# Mutating a nanobody against PqqD

The target is the bacterial pyrroloquinoline quinone biosynthesis peptide chaperone PqqD.

Target sequence: MPSIGEIRSPGASTDRMMSDLHLPRLGRGVRLKYDPVRQTQMLLRPEGALALNSSATVVLELCDGKRTVQEIIAELEAKYESTDIADDIRDLLASLAELGVVVYADR

Starting nanobody, numbered sequentially rather than by an antibody scheme: QVQLVESGGGLVQAGGSLRLSCAASGRTSSIYAMGWFRQAQGKEREFVATIGWSTGRTYYTNSVKGRFTISRDDATNTVYLQMNSLKPEDTAIYYCAATEEILLSFDVSPKDYNYWGQGTQVTVSS

Backbone model:
């Protein structure tokens, strides 16, 4: 069997070639926390905190290493009753992978 | 801090074109996305277009798809909105905006944007 079991962080140039079958998860030391003072979701990591809007938060809550990118897209398309948001979700995941916030586990 | 300065508004006949510019200065390395919003008299500010700062990916509200194009120039930290086939309904104050928040562009709200320009008036006469 080919040994593609390593976790890979896609770069900007490789996100167009990434399969929707990848399994994104939060990177090491990354977690979500609601900040009631700011009334916003925060992505916490050792380098600092980043604010998220509500739909970006939903995407990250689904990054559990057990859902494919395709499954995440399908869940958001159902939630928002829209079929034209897939590329926006792929762009978000690619940007977060460049920051090390999201990593991909091989199946 | 990020400062945004719009230009390029004006009066144009229906069917005409305008190009808006938004120059960003200050701590621009923290920007996640930039975009354009507009506010017609008596209405709430509404989303027009966004561009991801690193990705270059664009998203548009449905009423402007095919007519407006957002673009950027990395060398000058400037974002443009090319507006073609203008209609009287496009009359509004156009605001450039930038955010440091991580967001999905389809779910766009003015409250998700931290930095705003002063606005530039676009008036489309019939």

All structures and binding effects here are computed predictions that only experiments could confirm.

## Design 1: position 112

D to T at position 112, in the binder's CDR3, was predicted to be strongly unfavorable for binding. D112 had only grazed the target's N53, yet with threonine the binder could not be placed reliably. So slight a contact does not explain the loss. The starting sequence remained the baseline.

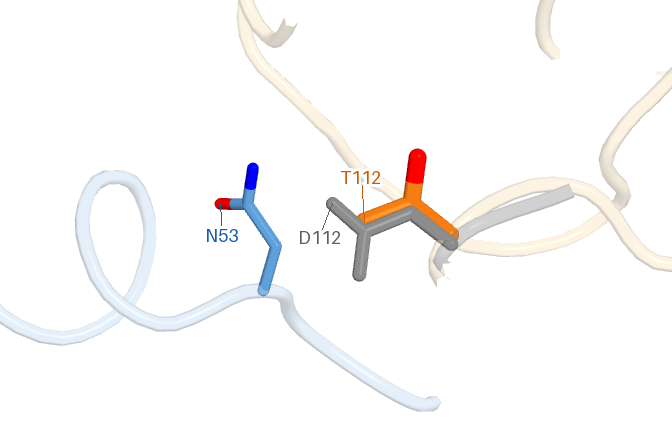
D to T at position 112 near target N53, overlaid on the earlier pose, with the old side chain gray, the new one orange and target residues blue. Dashes in these pictures mark polar contacts in a single prediction; some don't hold up in repeat predictions, and the text doesn't count them.

## Design 2: positions 101 and 104

This design combined E to D at position 101 and L to E at position 104, both in CDR3. The expected effect on affinity was severely detrimental, and no dependable pose emerged. E101 had touched target A51, while L104 had nestled among S55, A56, D88, I89 and L92. A carboxylate among those nonpolar groups and beside D88 was plausibly costly, though neither mutation was tested alone.

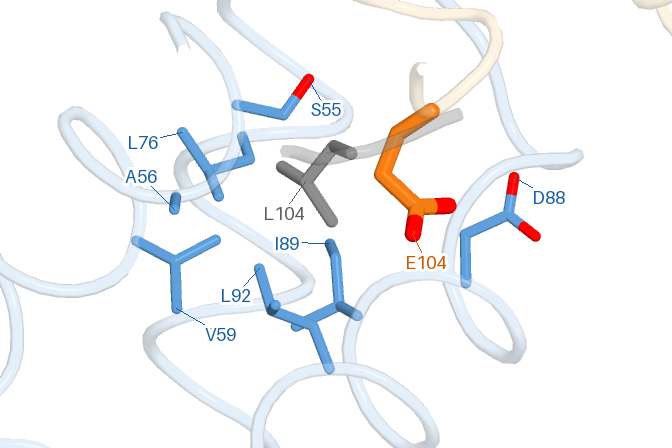
L to E at position 104, with target S55, A56, V59, L76, D88, I89 and L92.

## Design 3: position 102

Predicted affinity after I to W at position 102 stood far below that of the baseline. This CDR3 isoleucine had rested against target L50, L52 and L96, and its backbone had hydrogen-bonded to the backbone of A51 and N53. The tryptophan variant had no credible placement. Its indole is also hydrophobic but was probably too bulky to fit while the backbones stayed paired.

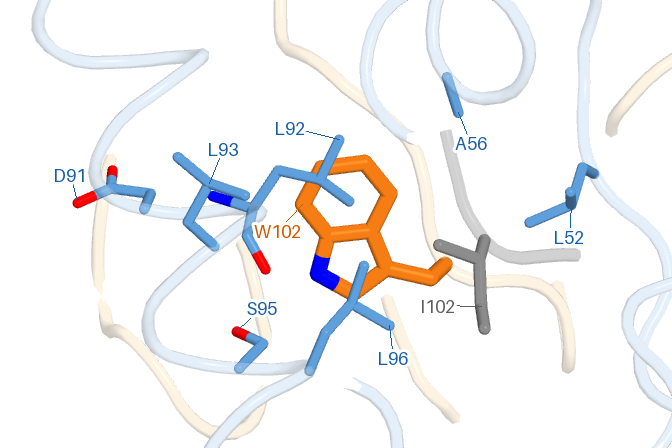
I to W at position 102, overlaid on the earlier pose, with target residues including L52, L92 and L96.

## Design 4: position 112

With D to E at position 112, the complex was expected to be much less stable. Glutamate kept the charge and added just one methylene, but the binding mode became uncertain. Again, the faint contact with target N53 offered no explanation. The aspartate's exact geometry may have helped shape CDR3 itself.

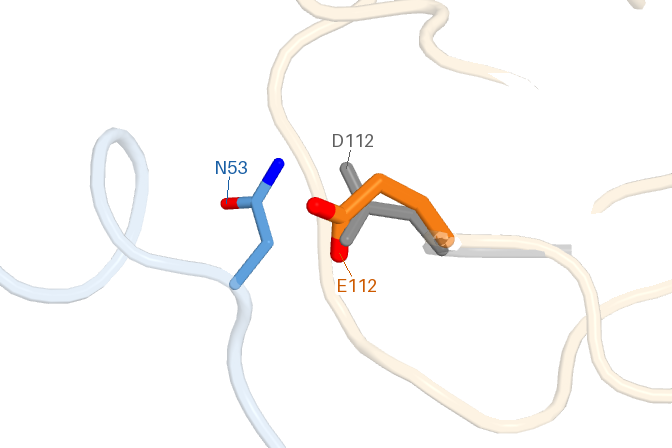
D to E at position 112, with target N53.

## Design 5: positions 59 and 106

Y to R at position 59, in CDR2, together with F to W at position 106, in CDR3, was computed to be unfavorable for binding. R59 formed a salt bridge to target D88 where tyrosine had made no steady contact, and binder R57 formed one too. W106 kept the phenylalanine's contacts with target Y80 and I85 and also touched S55 and D88.

However, the pose moved. The backbone hydrogen bonds from binder positions 105 and 106 to D88 disappeared, and binder L104 left target I89. The new salt bridges apparently did not make up for unseating CDR3.

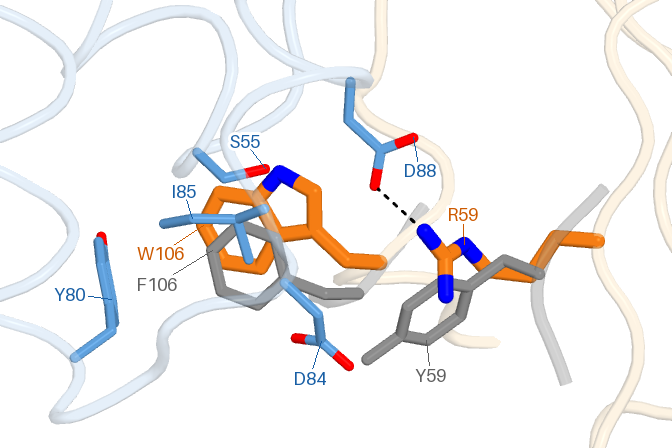
F to W at position 106 and Y to R at position 59, with target S55, Y80, D84, I85 and D88.

## Design 6: positions 32 and 104

Y to W at position 32, in CDR1, was paired with L to Y at position 104. The modelled effect on affinity was heavily detrimental, with no trustworthy pose. Y32 had only brushed target L92 and S95, whereas L104 had been surrounded by target residues, including I89 and L92. Both replacements were larger, so crowding at either site could have been responsible.

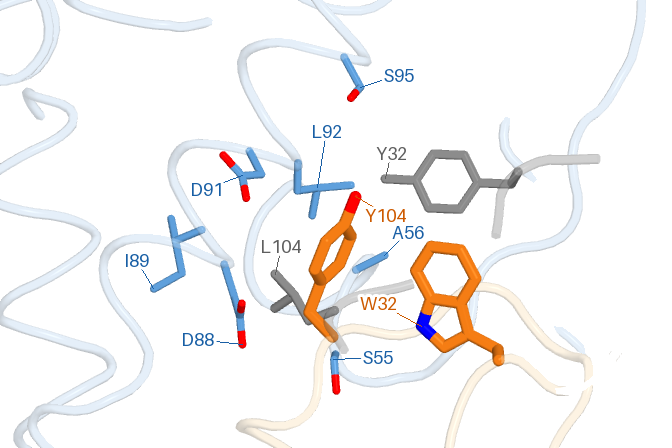
L to Y at position 104 and Y to W at position 32, with target residues including D88, I89, L92 and S95.

## Design 7: position 102

After I to R at position 102, predicted affinity fell below that of the baseline. The isoleucine's contacts with the target's leucines and its backbone pairing gave way to a glancing touch on S95. The binder shifted, and although its R57 gained a salt bridge to target D88, its E101 left A51 and its S105 and F106 lost their backbone bonds to D88. Together with design 3, this suggested that the site suits a compact, nonpolar side chain.

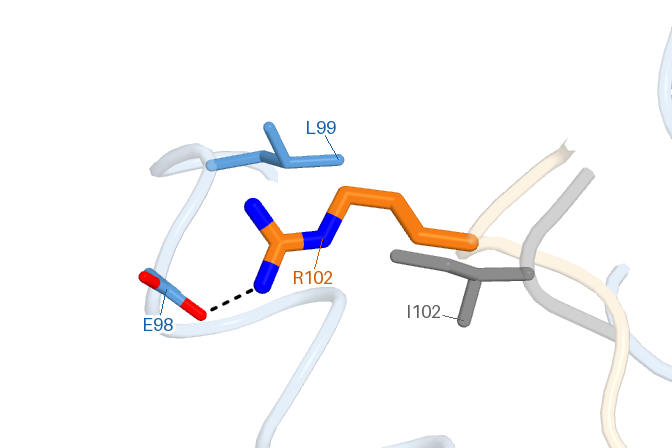
I to R at position 102, with the old binder overlaid on the new pose, near target E98 and L99.

## Design 8: position 101

Once the binder acquired E to T at position 101, the complex was predicted to be more stable. Glutamate had touched only target A51, but threonine also lay against L52 and N53 in the adjoining loop. Short, β-branched side chains favor an extended backbone, which may have suited the pairing made by the binder's neighboring I102. This design became the baseline.

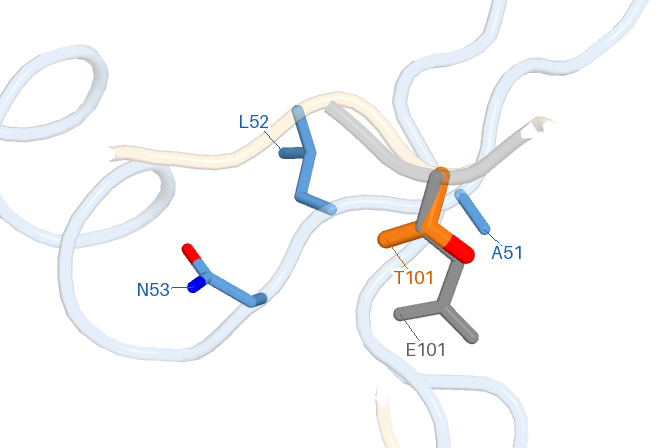
E to T at position 101, with target A51, L52 and N53.

## Design 9: position 32

Y to F at position 32 was predicted to be roughly neutral for binding. Without its hydroxyl, the ring went from skimming target L92 to resting against it, and binder S54 gained a hydrogen bond to target S95. The hydroxyl seemed dispensable, but the closer contact brought no clear benefit, and the mutation was not kept.

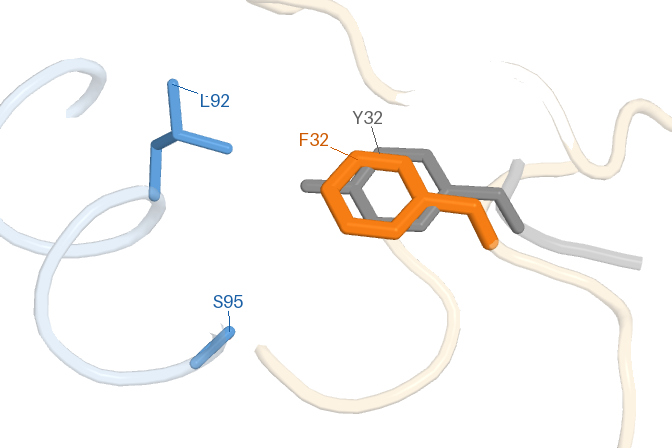
Y to F at position 32, with target L92 and S95.

## Design 10: positions 54 and 106

For S to I at position 54, in CDR2, with F to P at position 106, essentially no effect on affinity was expected. Serine had hardly reached target S95, while isoleucine covered S95, E98 and L99. Proline gave up the phenylalanine's contacts with target S55, Y80 and I85 and its backbone bond to D88, consistent with proline's lack of an amide hydrogen.

Elsewhere, binder Y32 met target S95 and binder T55 hydrogen-bonded to D91, while binder R57, S105 and D107 each lost a polar interaction. Gains and losses may have cancelled, and the baseline stayed unchanged.

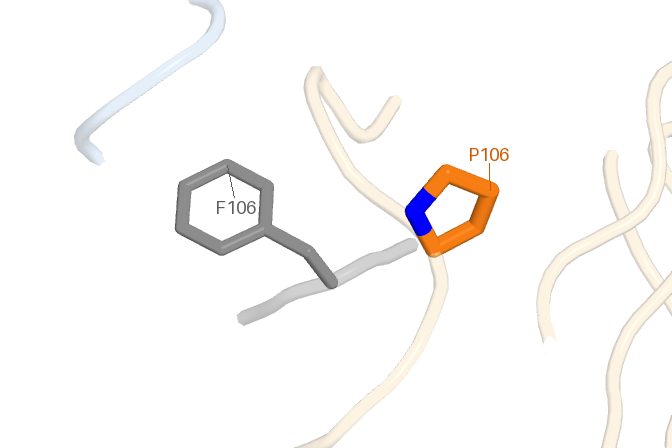
F to P at position 106, with the old binder overlaid on the new pose and no target residue close enough to draw.

## Design 11: positions 32 and 52

With Y to F at position 32 and G to R at position 52, computed affinity stood above that of the baseline. F32 again settled against target L92. In CDR2, where glycine had made no lasting contact, R52 formed salt bridges to target D88 and D91, hydrogen-bonded to the D88 backbone and lay along D91 and L92.

Binder S54 and T55 gained hydrogen bonds to target S95 and D91, respectively. Binder R57 lost its salt bridge to D91, and binder D107 lost a bond to the target's S55 backbone. Since F32 alone had been neutral, the gain probably came from arginine reaching two acidic residues on the target's helix. Both mutations entered the baseline.

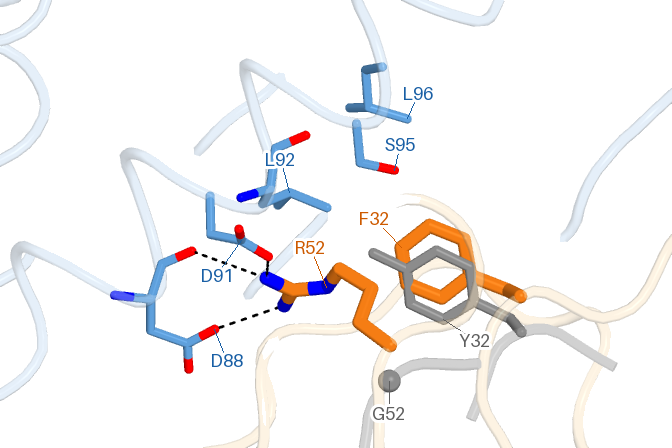
G to R at position 52 and Y to F at position 32, with target D88, D91, L92, S95 and L96.

## Design 12: positions 52 and 103

Given R to G at position 52 and L to P at position 103, the complex was expected to be far less stable. No convincing pose remained. The reversion removed the arginine's salt bridges, and proline replaced a CDR3 leucine that had touched target N53. Design 9 had held a pose and differed only in having L103, which implicated proline. Its ring may have distorted the backbone beside I102.

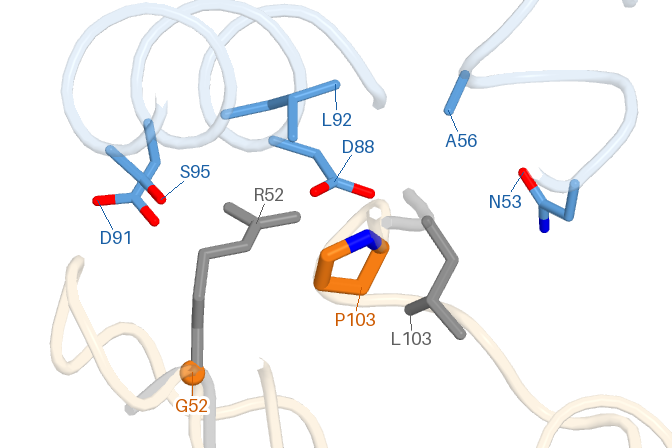
R to G at position 52 and L to P at position 103, overlaid on the earlier pose, with target residues including N53, D88 and D91.

## Design 13: positions 104 and 112

L to K at position 104 plus D to N at position 112 was modelled as highly unfavorable for binding, and the binder's placement was unresolved. Lysine put a charge where leucine had met target I89 and L92, and asparagine neutralized the aspartate near target N53. Burying a charge is costly, but changing position 112 alone had already been as damaging, so the cause remained ambiguous.

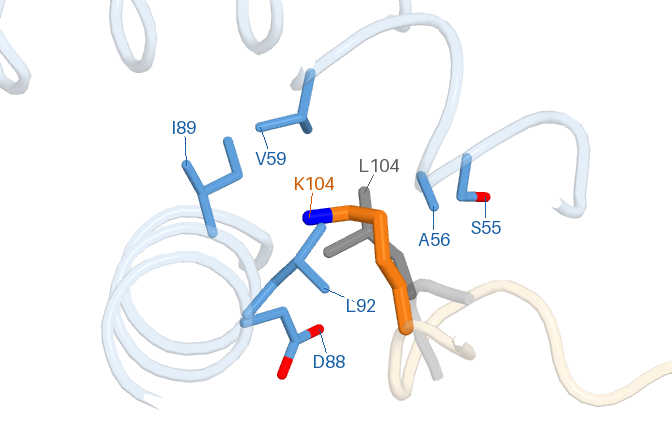
L to K at position 104, with target S55, A56, V59, D88, I89 and L92.

## Design 14: positions 55 and 107

The predicted effect of T to G at position 55, in CDR2, and D to G at position 107, in CDR3, was sharply detrimental. Binder T55 had hydrogen-bonded to target D91 and touched S95, and binder D107 had hydrogen-bonded to target S55. Neither glycine held a contact. The salt bridge to D91 passed from binder R52 back to R57, and binder F106 left target S55. Lost hydrogen bonds and greater loop flexibility could both have contributed.

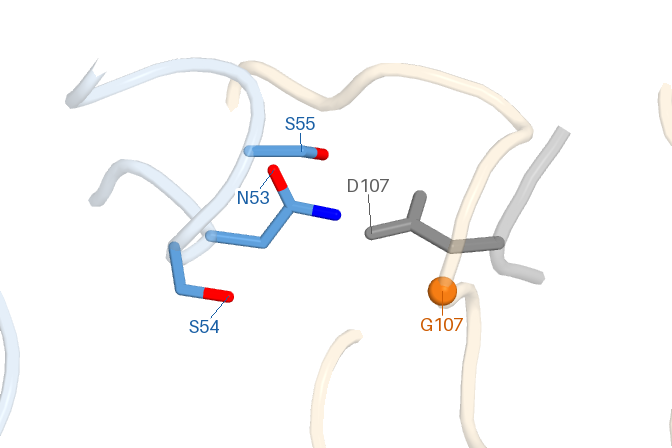
D to G at position 107, with target N53, S54 and S55.

## Design 15: positions 101 and 102

Expected affinity after T to A at position 101 and I to L at position 102 was lower than the baseline's. A101 kept the contact with target A51 but lost L52. L102 preserved the backbone pairing and the contacts with target L50 and L52 but no longer reached L96. Both mutations removed a β-branch and loosened the fit, though their shares of the loss could not be separated.

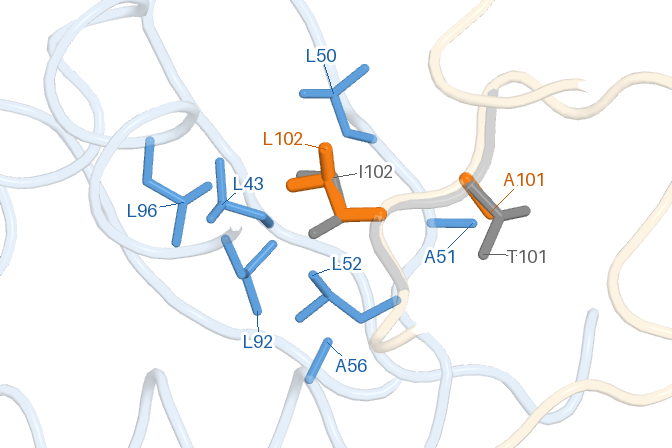
I to L at position 102 and T to A at position 101, with target residues including L50, A51, L52 and L96.

## Design 16: position 103

With L to S at position 103, the complex was predicted to be about as stable as before. Serine touched target N53 just as leucine had. That a small polar residue could stand in for leucine suggested that this side chain contributed little hydrophobic contact. The baseline kept L103.

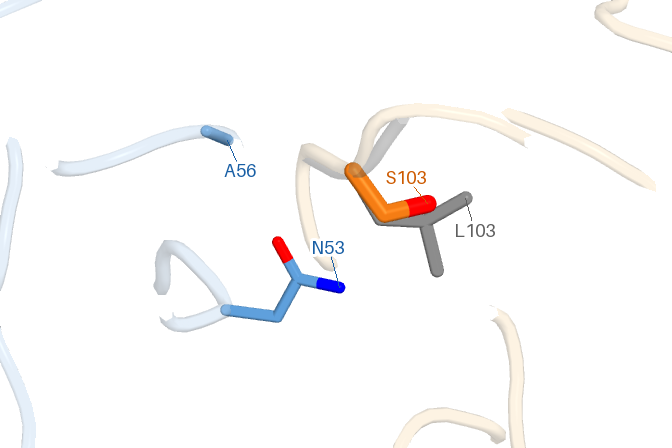
L to S at position 103, with target N53 and A56.

## Design 17: positions 54 and 105

S to I at position 54 with S to F at position 105, in CDR3, was computed to be favorable for binding. I54 traded the serine's hydrogen bond to target S95 for side-chain contact with S95, E98 and L99, and binder F32 now reached S95 too. F105 retained the backbone bond to target D88 without adding a contact.

Broader coverage of the helix was a plausible explanation, and unlike in design 10, binder F106 was intact. Neither mutation was tested alone, however, and both were carried into the baseline.

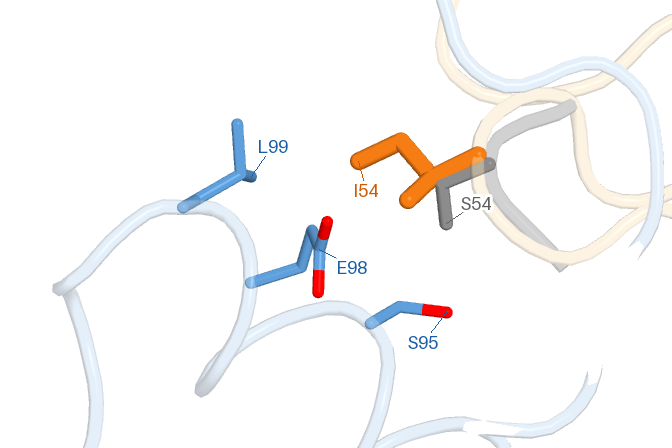
S to I at position 54, with target S95, E98 and L99.

## Design 18: positions 32 and 107

Here F to I at position 32 accompanied D to L at position 107, and the expected effect on affinity was detrimental. I32 lost the ring's contacts with target L92 and S95, perhaps for lack of reach. L107 could not make the aspartate's hydrogen bond to target S55 and leaned on Y80 instead, while binder F106 exchanged target S55 for S82. Either mutation might have accounted for the decline.

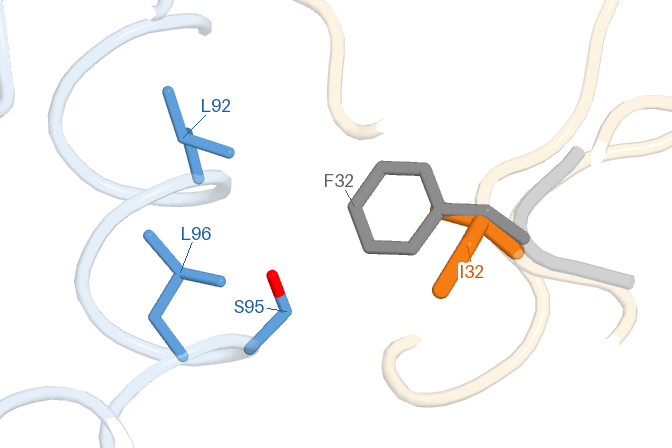
F to I at position 32, with target L92, S95 and L96.

## Design 19: positions 57 and 103

Predicted affinity after R to M at position 57, in CDR2, and L to Y at position 103 stood about level with that of the baseline. M57 lay against target D87, D88 and D91 as arginine had, and Y103 still touched N53, although binder F32 lost contact with target S95. With binder R52 supplying the salt bridges, the charge at position 57 appeared unnecessary. Neither mutation was adopted.

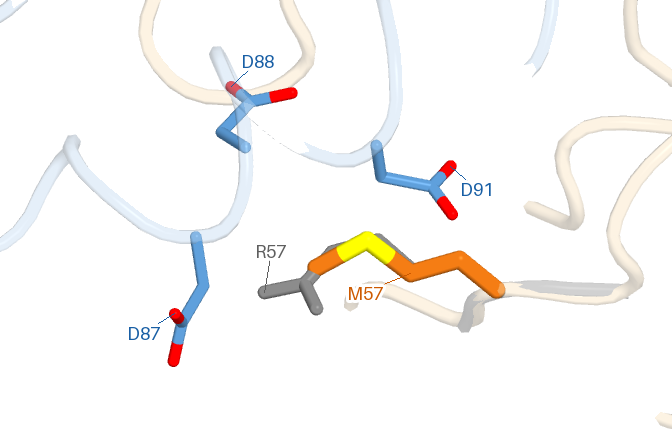
R to M at position 57, with target D87, D88 and D91.

## The resulting design

Design 17 was the best overall, with a confidently modelled interface and much stronger predicted binding than the starting nanobody. It carried Y to F at position 32, G to R at position 52, S to I at position 54, E to T at position 101 and S to F at position 105.

Final sequence: QVQLVESGGGLVQAGGSLRLSCAASGRTSSIFAMGWFRQAQGKEREFVATIRWITGRTYYTNSVKGRFTISRDDATNTVYLQMNSLKPEDTAIYYCAATETILLFFDVSPKDYNYWGQGTQVTVSS

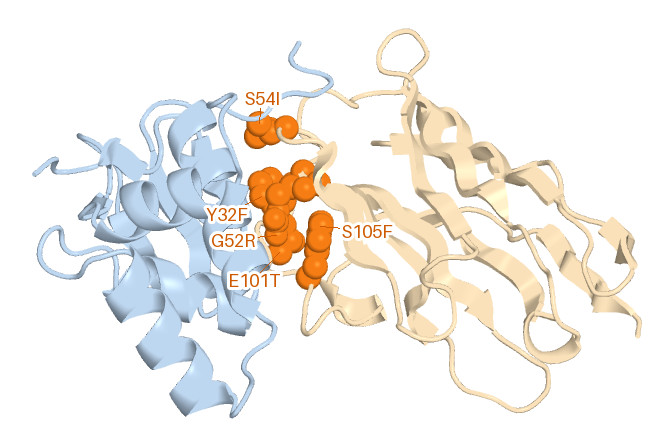
The final complex, with the target pale blue, the binder pale orange and the side chains that differ from the start as orange spheres.

## What PqqD wants from a binder

The predictions favor a CDR3 that pairs its backbone with target A51 and N53 and holds backbone hydrogen bonds to D88. On the binder, that means threonine at 101, isoleucine at 102 against the target's leucines, and probably leucine at 104 against I89 and L92. Binder F106 covers target Y80 and I85, and binder D107 supplies a hydrogen bond to target S55, though neither was changed alone.

Along the target's helix, the predictions favor arginine at binder position 52 to engage D88 and D91. The supporting residues, on less direct evidence, are an aromatic ring at 32 against L92, isoleucine at 54 against S95, E98 and L99, and threonine at 55 bonded to D91. Binder position 103 accepts varied side chains, and 57 appears not to need its charge once R52 is present.

The models argue against bulk or charge at binder position 102, proline at 103 and replacing D112, despite its slight contact. Charged or aromatic residues at 104 and glycines at 55 and 107 are also suspect, although they were tested only in pairs of mutations. New salt bridges are not expected to help when CDR3 loses its backbone bonds in the process.